Mutational analysis of a minibinder designed against NreC

Target, from the oxygen regulatory protein NreC of Negativicutes: MEKIRIVIADDHAVLRSGLKALLNCSPLFEVIGEAGDGQQAVAMVEELRPDVLLLDISMPVMSGVDCIKELKSRGLSCRILVLTMYDDDEYIKEVMRAGADGYVLKKSADTELVEGILKIHSGKKYLNETMSQTLLTSLLRINNEKSDQRDPYILLSSRERQVLRLLAQGHTNSEIAEHLSLSTKTVDTYRSRIMNKLNVRKKSELVNYALQYKLIST

Starting minibinder: SRAMIMELEAQISMLNQIIAFYREKMEEAAAKGREGREKYREYRRQYRAAKKLLRKERRDLARALQ

A model of the two together, with the target as the first chain:
């Protein structure tokens, strides 16, 4: 029985060491390489030809999504299991759209990582029940909101909708950041993404848009 | 448009994976007999919702390709 050969790509050295220790305790797995960024991950996959790549989508230099796209464009066939802190539907959709074989939250790695690797190595996809329900709910909501009206609200991710809703309730950036456990810089990033998706050019227009949505929806 | 076709194709692919997940969970729940009956019904609701949406999106894709 041959061990499953794994490369770990994550920019947090302590986390990589912990994952390596976890996997190497099992007779099923062998960690054969580590990468700290997406370019290094692509090079490692090309050189080492692992069975599975464990990939963080938040890496510097080249994002994990771009890393997946690059691997696919080069025709590299390793299975890709994304390991991330993010759980919103836009990240799940983007990762799966790029060609990932599975998705595991870092907080769940101790209980799900082994099953996830085994499943994608066998040729199946891995999503747990919570993520499957989150993705289905997101897809159902988009189609329900597409009746015969063009509503740019449906283009927003769940996190972007949370930010917009809190804006409609009159919260400041600092209050939104506290409520969502984000930095104010991250909230500004979400506001900019919302403005682009809604085709709104000024921050004052965004607040007015948010107020209109509060008056229409509960 | 081409962007709409690509998005529909991606959503259809995701729905097929969701359907496969709930089918597997229904089989596991059914294997438990009476103890799995409530979970089986819960998974079946999600499975049916996903299949209904898949049929709609396949029709939308067919129209977009005309």

The site combines a hydrophobic helical surface, formed by target Leu135, Leu136, Leu139 and Leu140, with neighbouring loop residues and the charged side chains of Lys93, Arg97, Lys119 and Glu129. The 66-residue binder meets it with two helices. All structures and effects on binding described here are computed, not measured. Each trial is compared with the parent sequence, meaning the best design up to that point, and all mutations are in the binder.

Trial 1 combines Gln11 to Phe, Phe21 to Ala and Tyr43 to Val. On helix 1, Gln11 rests against target Leu139, and Phe21 covers Asn128, Glu129 and Ser132. On helix 2, Tyr43 hydrogen-bonds to target Glu129. The variant is predicted to bind far worse and cannot be placed reliably on the target. Removing both aromatic rings around Glu129 is a plausible cause, although Phe11 may contribute.

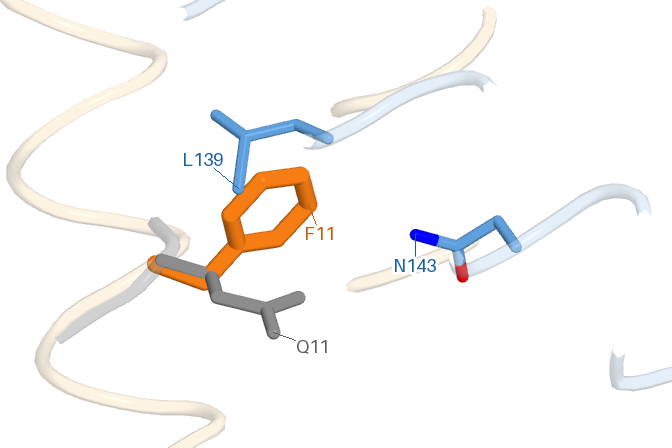
Gln11 to Phe is overlaid on the parent pose near target Leu139 and Asn143, with the old side chain gray, the new one orange and target residues blue. In every panel, a dashed line is a polar contact in that particular model; the discussion ignores those that don't recur across predictions.

Trial 2 changes Ala49 to Gly and Ala50 to Leu in helix 2, where Ala49 grazes target Leu140 and Ala50 sits against Leu136. It ranks far lower, and its binding geometry is uncertain. Glycine may destabilize the helix, while leucine may not fit the space that alanine occupies.

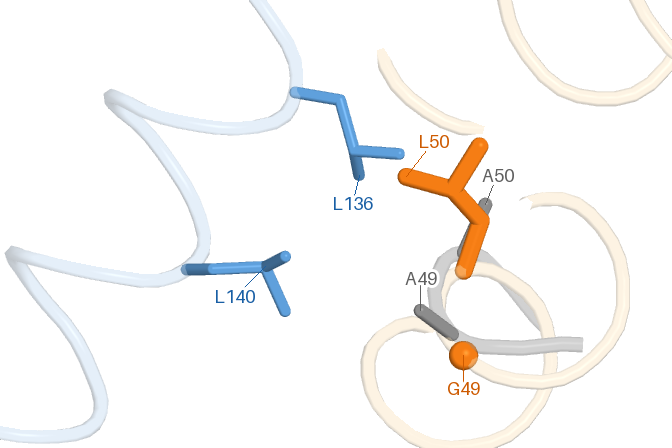
Ala50 to Leu and Ala49 to Gly are overlaid on the parent pose beside target Leu136 and Leu140.

Trial 3 alters the same leucine-facing pair, with Ala49 to Ser and Ala50 to Asp. These mutations are predicted to weaken binding greatly, and no dependable pose emerges. Burying polar groups against target leucines is probably costly, especially for the charged aspartate.

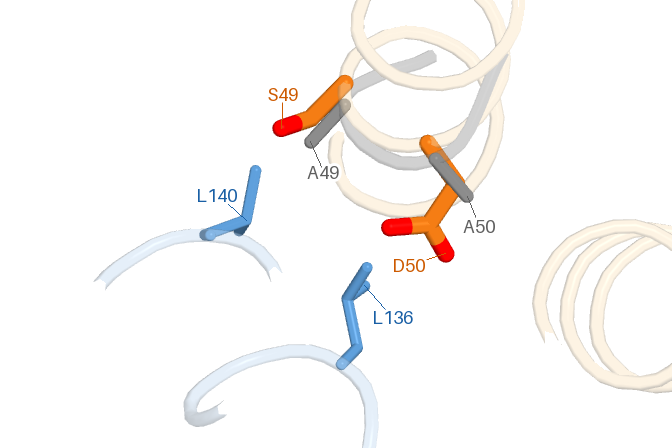
Ala50 to Asp and Ala49 to Ser are overlaid on the parent pose beside target Leu136 and Leu140.

Trial 4 introduces Gln11 to Gly, Met14 to Asn and Leu53 to Phe. Gln11 contacts target Leu139, Met14 lies against Lys93 and Leu135, and Leu53 meets Leu139, Leu140 and Asn143. The variant ranks lower, with no trustworthy set of contacts. Helix 1 probably loses nonpolar packing, and the rigid ring at position 53 may fit less well than leucine.

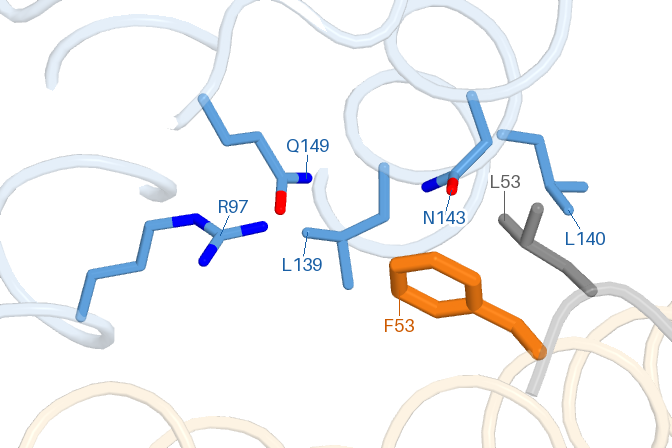
Leu53 to Phe is shown with target Arg97, Leu139, Leu140 and Asn143.

Trial 5 changes Phe21 to Tyr and Tyr43 to Phe, two residues that both touch target Glu129. Predicted binding is essentially unchanged, and the parent sequence is kept. Tyr21 preserves the original packing and adds a hydrogen bond to the Glu129 backbone, whereas Phe43 loses its hydrogen bond and only brushes that residue. The gain and loss may offset each other.

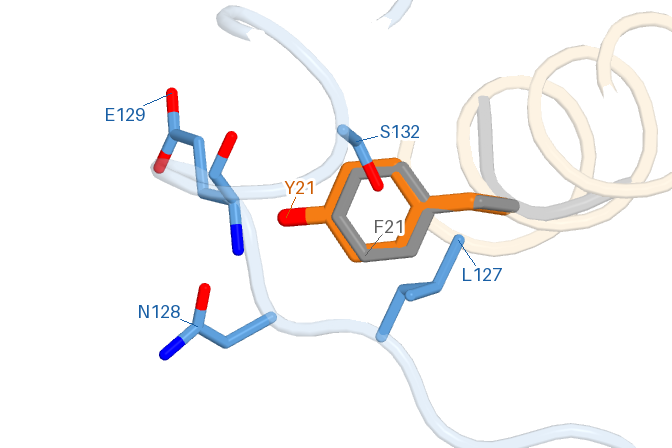
Phe21 to Tyr is shown with target Leu127, Asn128, Glu129 and Ser132.

Trial 6 makes Ala50 to Leu alone, opposite target Leu136. The design is predicted to bind far worse and has no reliable pose. This mutation is therefore damaging even without the glycine of trial 2, which suggests that the helices approach too closely here for a larger side chain.

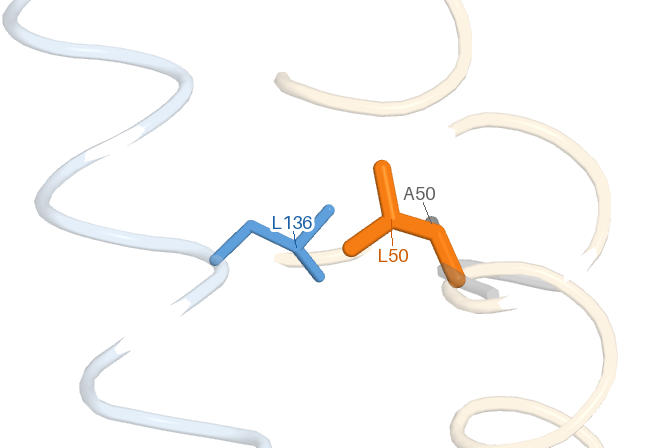
Ala50 to Leu is overlaid on the parent pose next to target Leu136.

Trial 7 combines Glu7 to Gln, Phe21 to Val and Lys39 to Arg. Glu7 forms a salt bridge with target Arg97, Phe21 covers the patch around Glu129, and Lys39 only just reaches Glu129. The variant ranks lower, and its placement is uncertain. Loss of either the charge pair or the broad ring could be responsible, but the mutations are not tested separately.

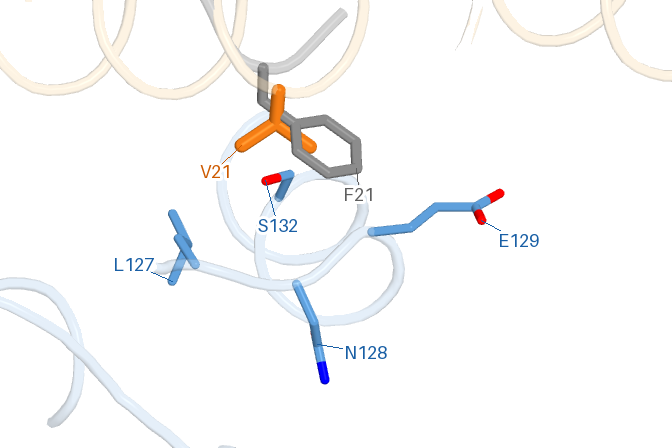
Phe21 to Val is shown with target Leu127, Asn128, Glu129 and Ser132.

Trial 8 changes Glu24 to Ser, at a helix 1 position that forms a salt bridge with target Lys119. The mutation is predicted to weaken binding. The new contacts cannot be assigned with confidence, but a short, neutral serine is unlikely to replace that interaction.

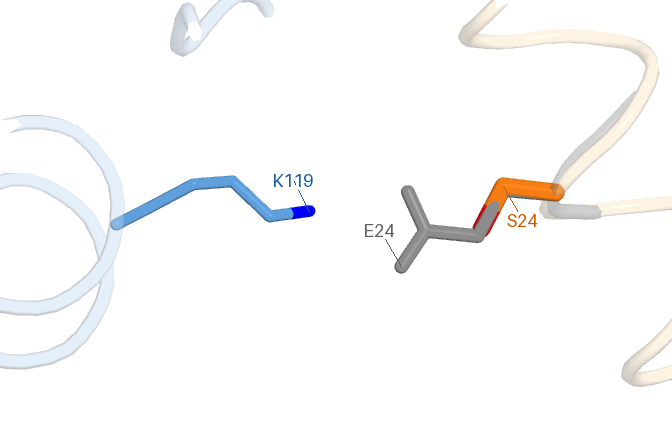
Glu24 to Ser is overlaid on the parent pose near target Lys119.

In trial 9, Gln46 to Glu alters a helix 2 residue lying against target Leu136. The variant ranks lower and lacks a well-defined pose. Because the two side chains are nearly the same size, the likely cost is placing a charge beside a hydrophobic surface.

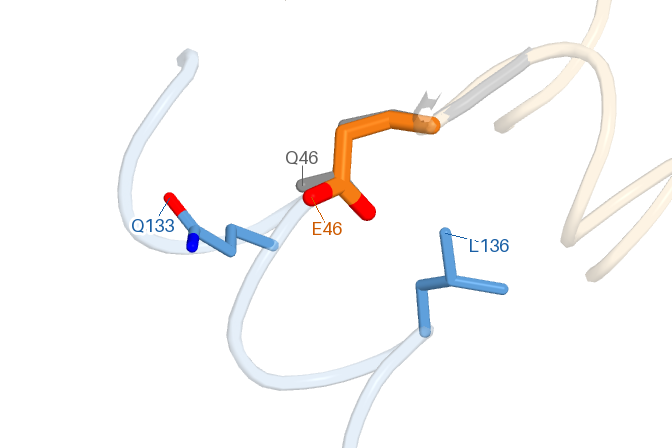
Gln46 to Glu is overlaid on the parent pose near target Gln133 and Leu136.

In trial 10, Gln17 to Trp alters a helix 1 residue lying against target Lys125. The variant is predicted to bind better and becomes the parent sequence. Trp17 keeps that contact and also reaches target Met96 and the loop residues Ala100, Asp101, Gly102 and Leu127. Its large, flat indole probably buries surface that glutamine leaves uncovered.

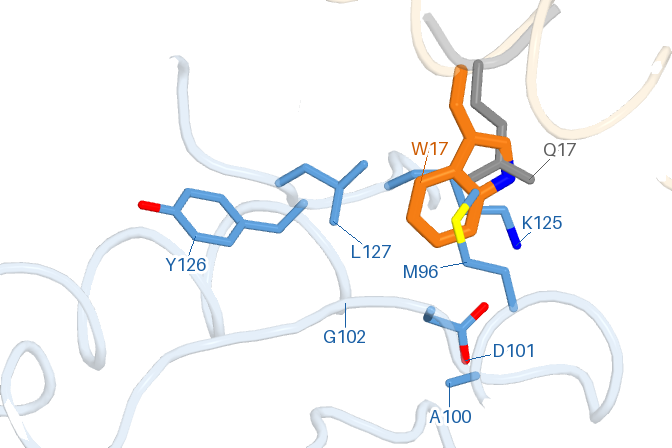
Gln17 to Trp is shown with target Met96, Ala100, Asp101, Gly102, Lys125, Tyr126 and Leu127.

Trial 11 introduces Ser13 to Ile, Gln46 to Leu and Asp60 to Glu. Of the old residues, only Gln46 has a consistent target partner, Leu136. Together the mutations are predicted to strengthen binding greatly, and all three are carried forward. Ile13 now meets target Met96, Leu46 lies against Leu136, and Glu60 makes no persistent contact. Elsewhere, binder Glu7 and Glu24 gain salt bridges to target Lys93 and Lys124, respectively, while binder Met14 loses its contact with Leu135. Better hydrophobic matching at positions 13 and 46 is a likely explanation, although no single mutation can be credited.

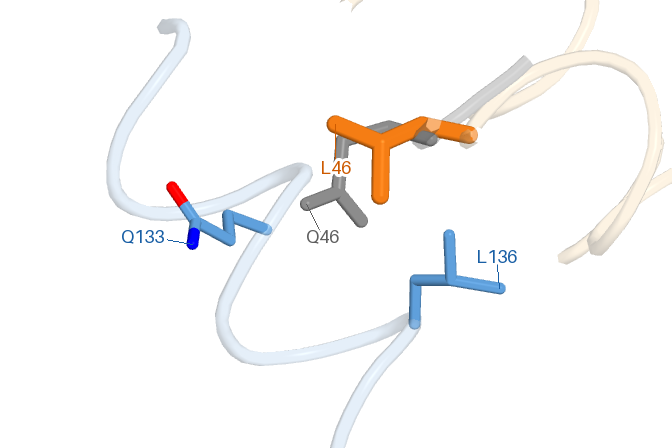
Gln46 to Leu is shown with target Gln133 and Leu136.

Trial 12 pairs Ile13 to Thr with Glu24 to Gln. Ile13 contacts target Met96, and Glu24 bridges Lys119 and Lys124. The design ranks far lower. Thr13 has no stable contact, and Gln24 touches Lys119 but forms neither salt bridge. Binder Glu42 also comes close to the like-charged target Glu129. Lost packing and poorer charge pairing may both contribute, the latter in keeping with trial 8.

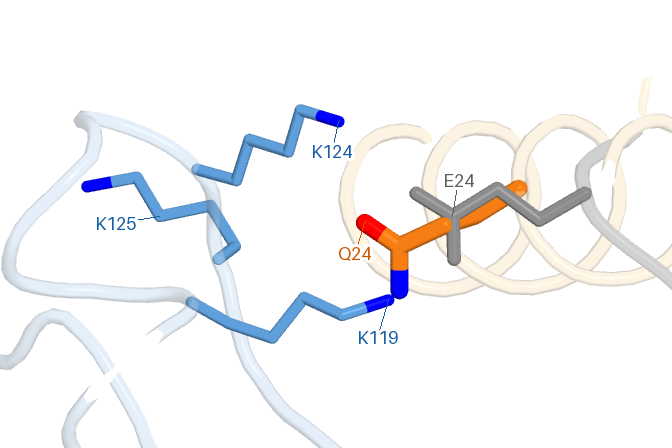
Glu24 to Gln is shown with target Lys119, Lys124 and Lys125.

Trial 13 pairs Met4 to Ile with Glu57 to Val. Met4 on helix 1 has no regular target contact, and Glu57 on helix 2 grazes target Asn143. The design ranks higher, so both mutations enter the parent sequence. Neither new residue engages the target more than its predecessor. Binder Gln11 gains a hydrogen bond to Asn143, however, and binder Lys56 stops packing against Asn143 and shifts its hydrogen bond to that residue's backbone. Contacts at the mutated positions do not explain the gain, which may be indirect.

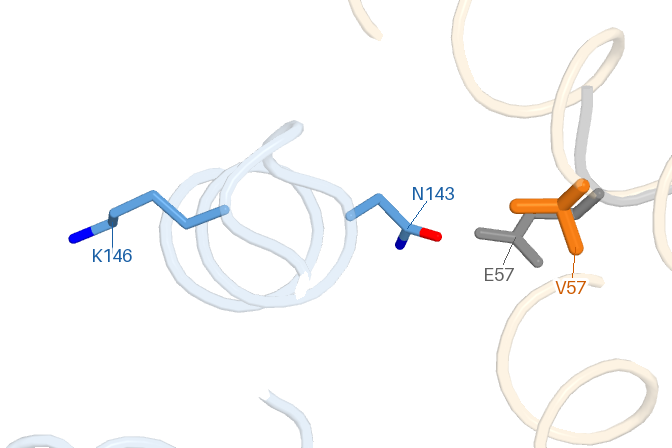
Glu57 to Val is shown with target Asn143 and Lys146.

Trial 14 combines Glu7 to Lys, Ala10 to Gln and Gln11 to Ile. Glu7 pairs with target Lys93, Ala10 lightly touches Arg97, and Gln11 contacts Leu139 while hydrogen-bonding to Asn143. The variant is predicted to bind far worse. Gln10 rests against Arg97 and Ile11 retains Leu139, but the salt bridge and the hydrogen bond from position 11 disappear. Binder Lys56 returns to its earlier contacts with Asn143. The lost polar interactions may outweigh the added packing, and Lys7, which finds no steady partner, is probably repelled by the basic target residues nearby.

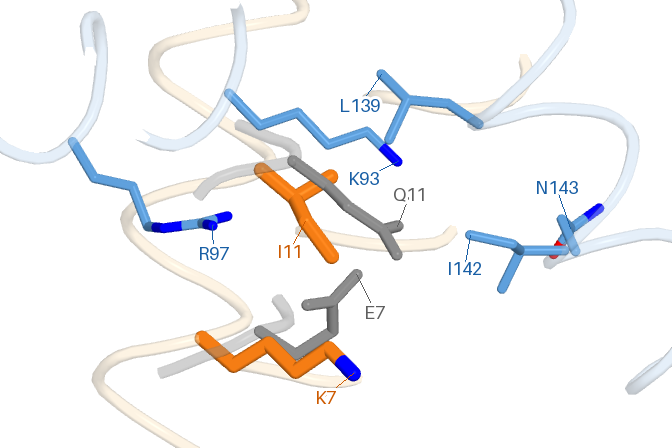
Gln11 to Ile and Glu7 to Lys are shown with target Lys93, Arg97, Leu139, Ile142 and Asn143.

Trial 15 changes Leu15 to Met and Phe21 to Met. Leu15 sits against target Leu139, while Phe21 spans Asn128, Glu129 and Ser132. The pair is predicted to weaken binding sharply. Met15 scarcely reaches Leu139, Met21 keeps only Glu129, and binder Glu42 approaches that same negative charge. Flexible methionine appears to reproduce neither the branched shape of leucine nor the flat face of phenylalanine.

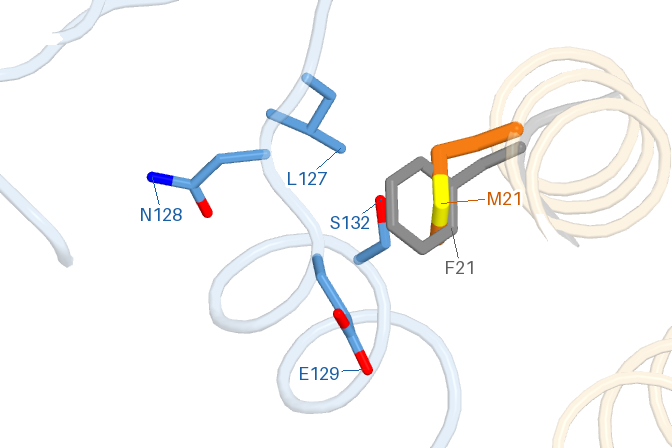
Phe21 to Met is shown with target Leu127, Asn128, Glu129 and Ser132.

Trial 16 introduces Trp17 to Arg, Tyr22 to Phe and Glu60 to Asp. Trp17 lies against target Met96 and the loop segments from Ala100 to Gly102 and from Lys125 to Leu127. Tyr22 skims target Glu129, Ser132, Gln133 and Leu136, and Glu60 just reaches Asn143. The variant ranks far lower. Arg17 retains only Met96 and Lys125, placing its positive charge beside the lysine. Phe22 settles against Ser132 and Gln133, and Asp60 remains peripheral. Binder Glu24 also loses its bridge to Lys124, and binder Lys56 its bond to the Asn143 backbone. Given trial 10, replacing the indole is probably the main cost, although it is not isolated here.

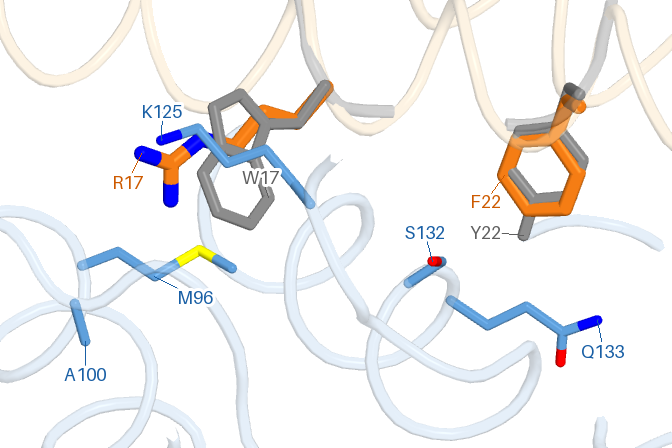
Trp17 to Arg and Tyr22 to Phe are shown with target Met96, Ala100, Lys125, Ser132 and Gln133, with the parent binder overlaid on the new pose.

The best design is that of trial 13, which is predicted to bind far better than the starting sequence and has a confidently modelled interface. It carries Met4 to Ile, Ser13 to Ile, Gln17 to Trp, Gln46 to Leu, Glu57 to Val and Asp60 to Glu.

Final minibinder: SRAIIMELEAQIIMLNWIIAFYREKMEEAAAKGREGREKYREYRRLYRAAKKLLRKVRRELARALQ

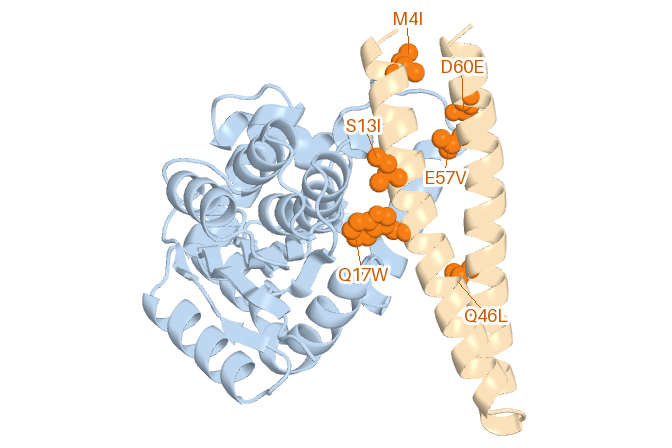
The final complex is shown with the target pale blue, the binder pale orange and side chains that differ from the start as orange spheres.

The predictions favor a closely fitted hydrophobic interface with complementary charges at its edges. On helix 1, this means tryptophan at position 17 against target Met96 and the adjoining loops, a nonpolar residue such as isoleucine at 13, and an aromatic ring at 21. Binder Met14, Leu15, Ile18, Leu46 and Leu53 cover the target's leucine-rich helix, while position 50 is best left as a small alanine. Around this core, the favored design keeps glutamates at 7 and 24 opposite target lysines, with hydrogen bonds from Tyr43 to target Glu129 and from Gln11 and Lys56 to target Asn143. Single mutations support the preferences at 17, 24 and 50 and the penalty for glutamate at 46, whereas the rest is inferred from combined mutations and modelled contacts. The predictions disfavor bulk at 50, acidic groups against target Leu136, loss of the rings at 17 or 21, and neutralizing or reversing the charges that face the target's lysines.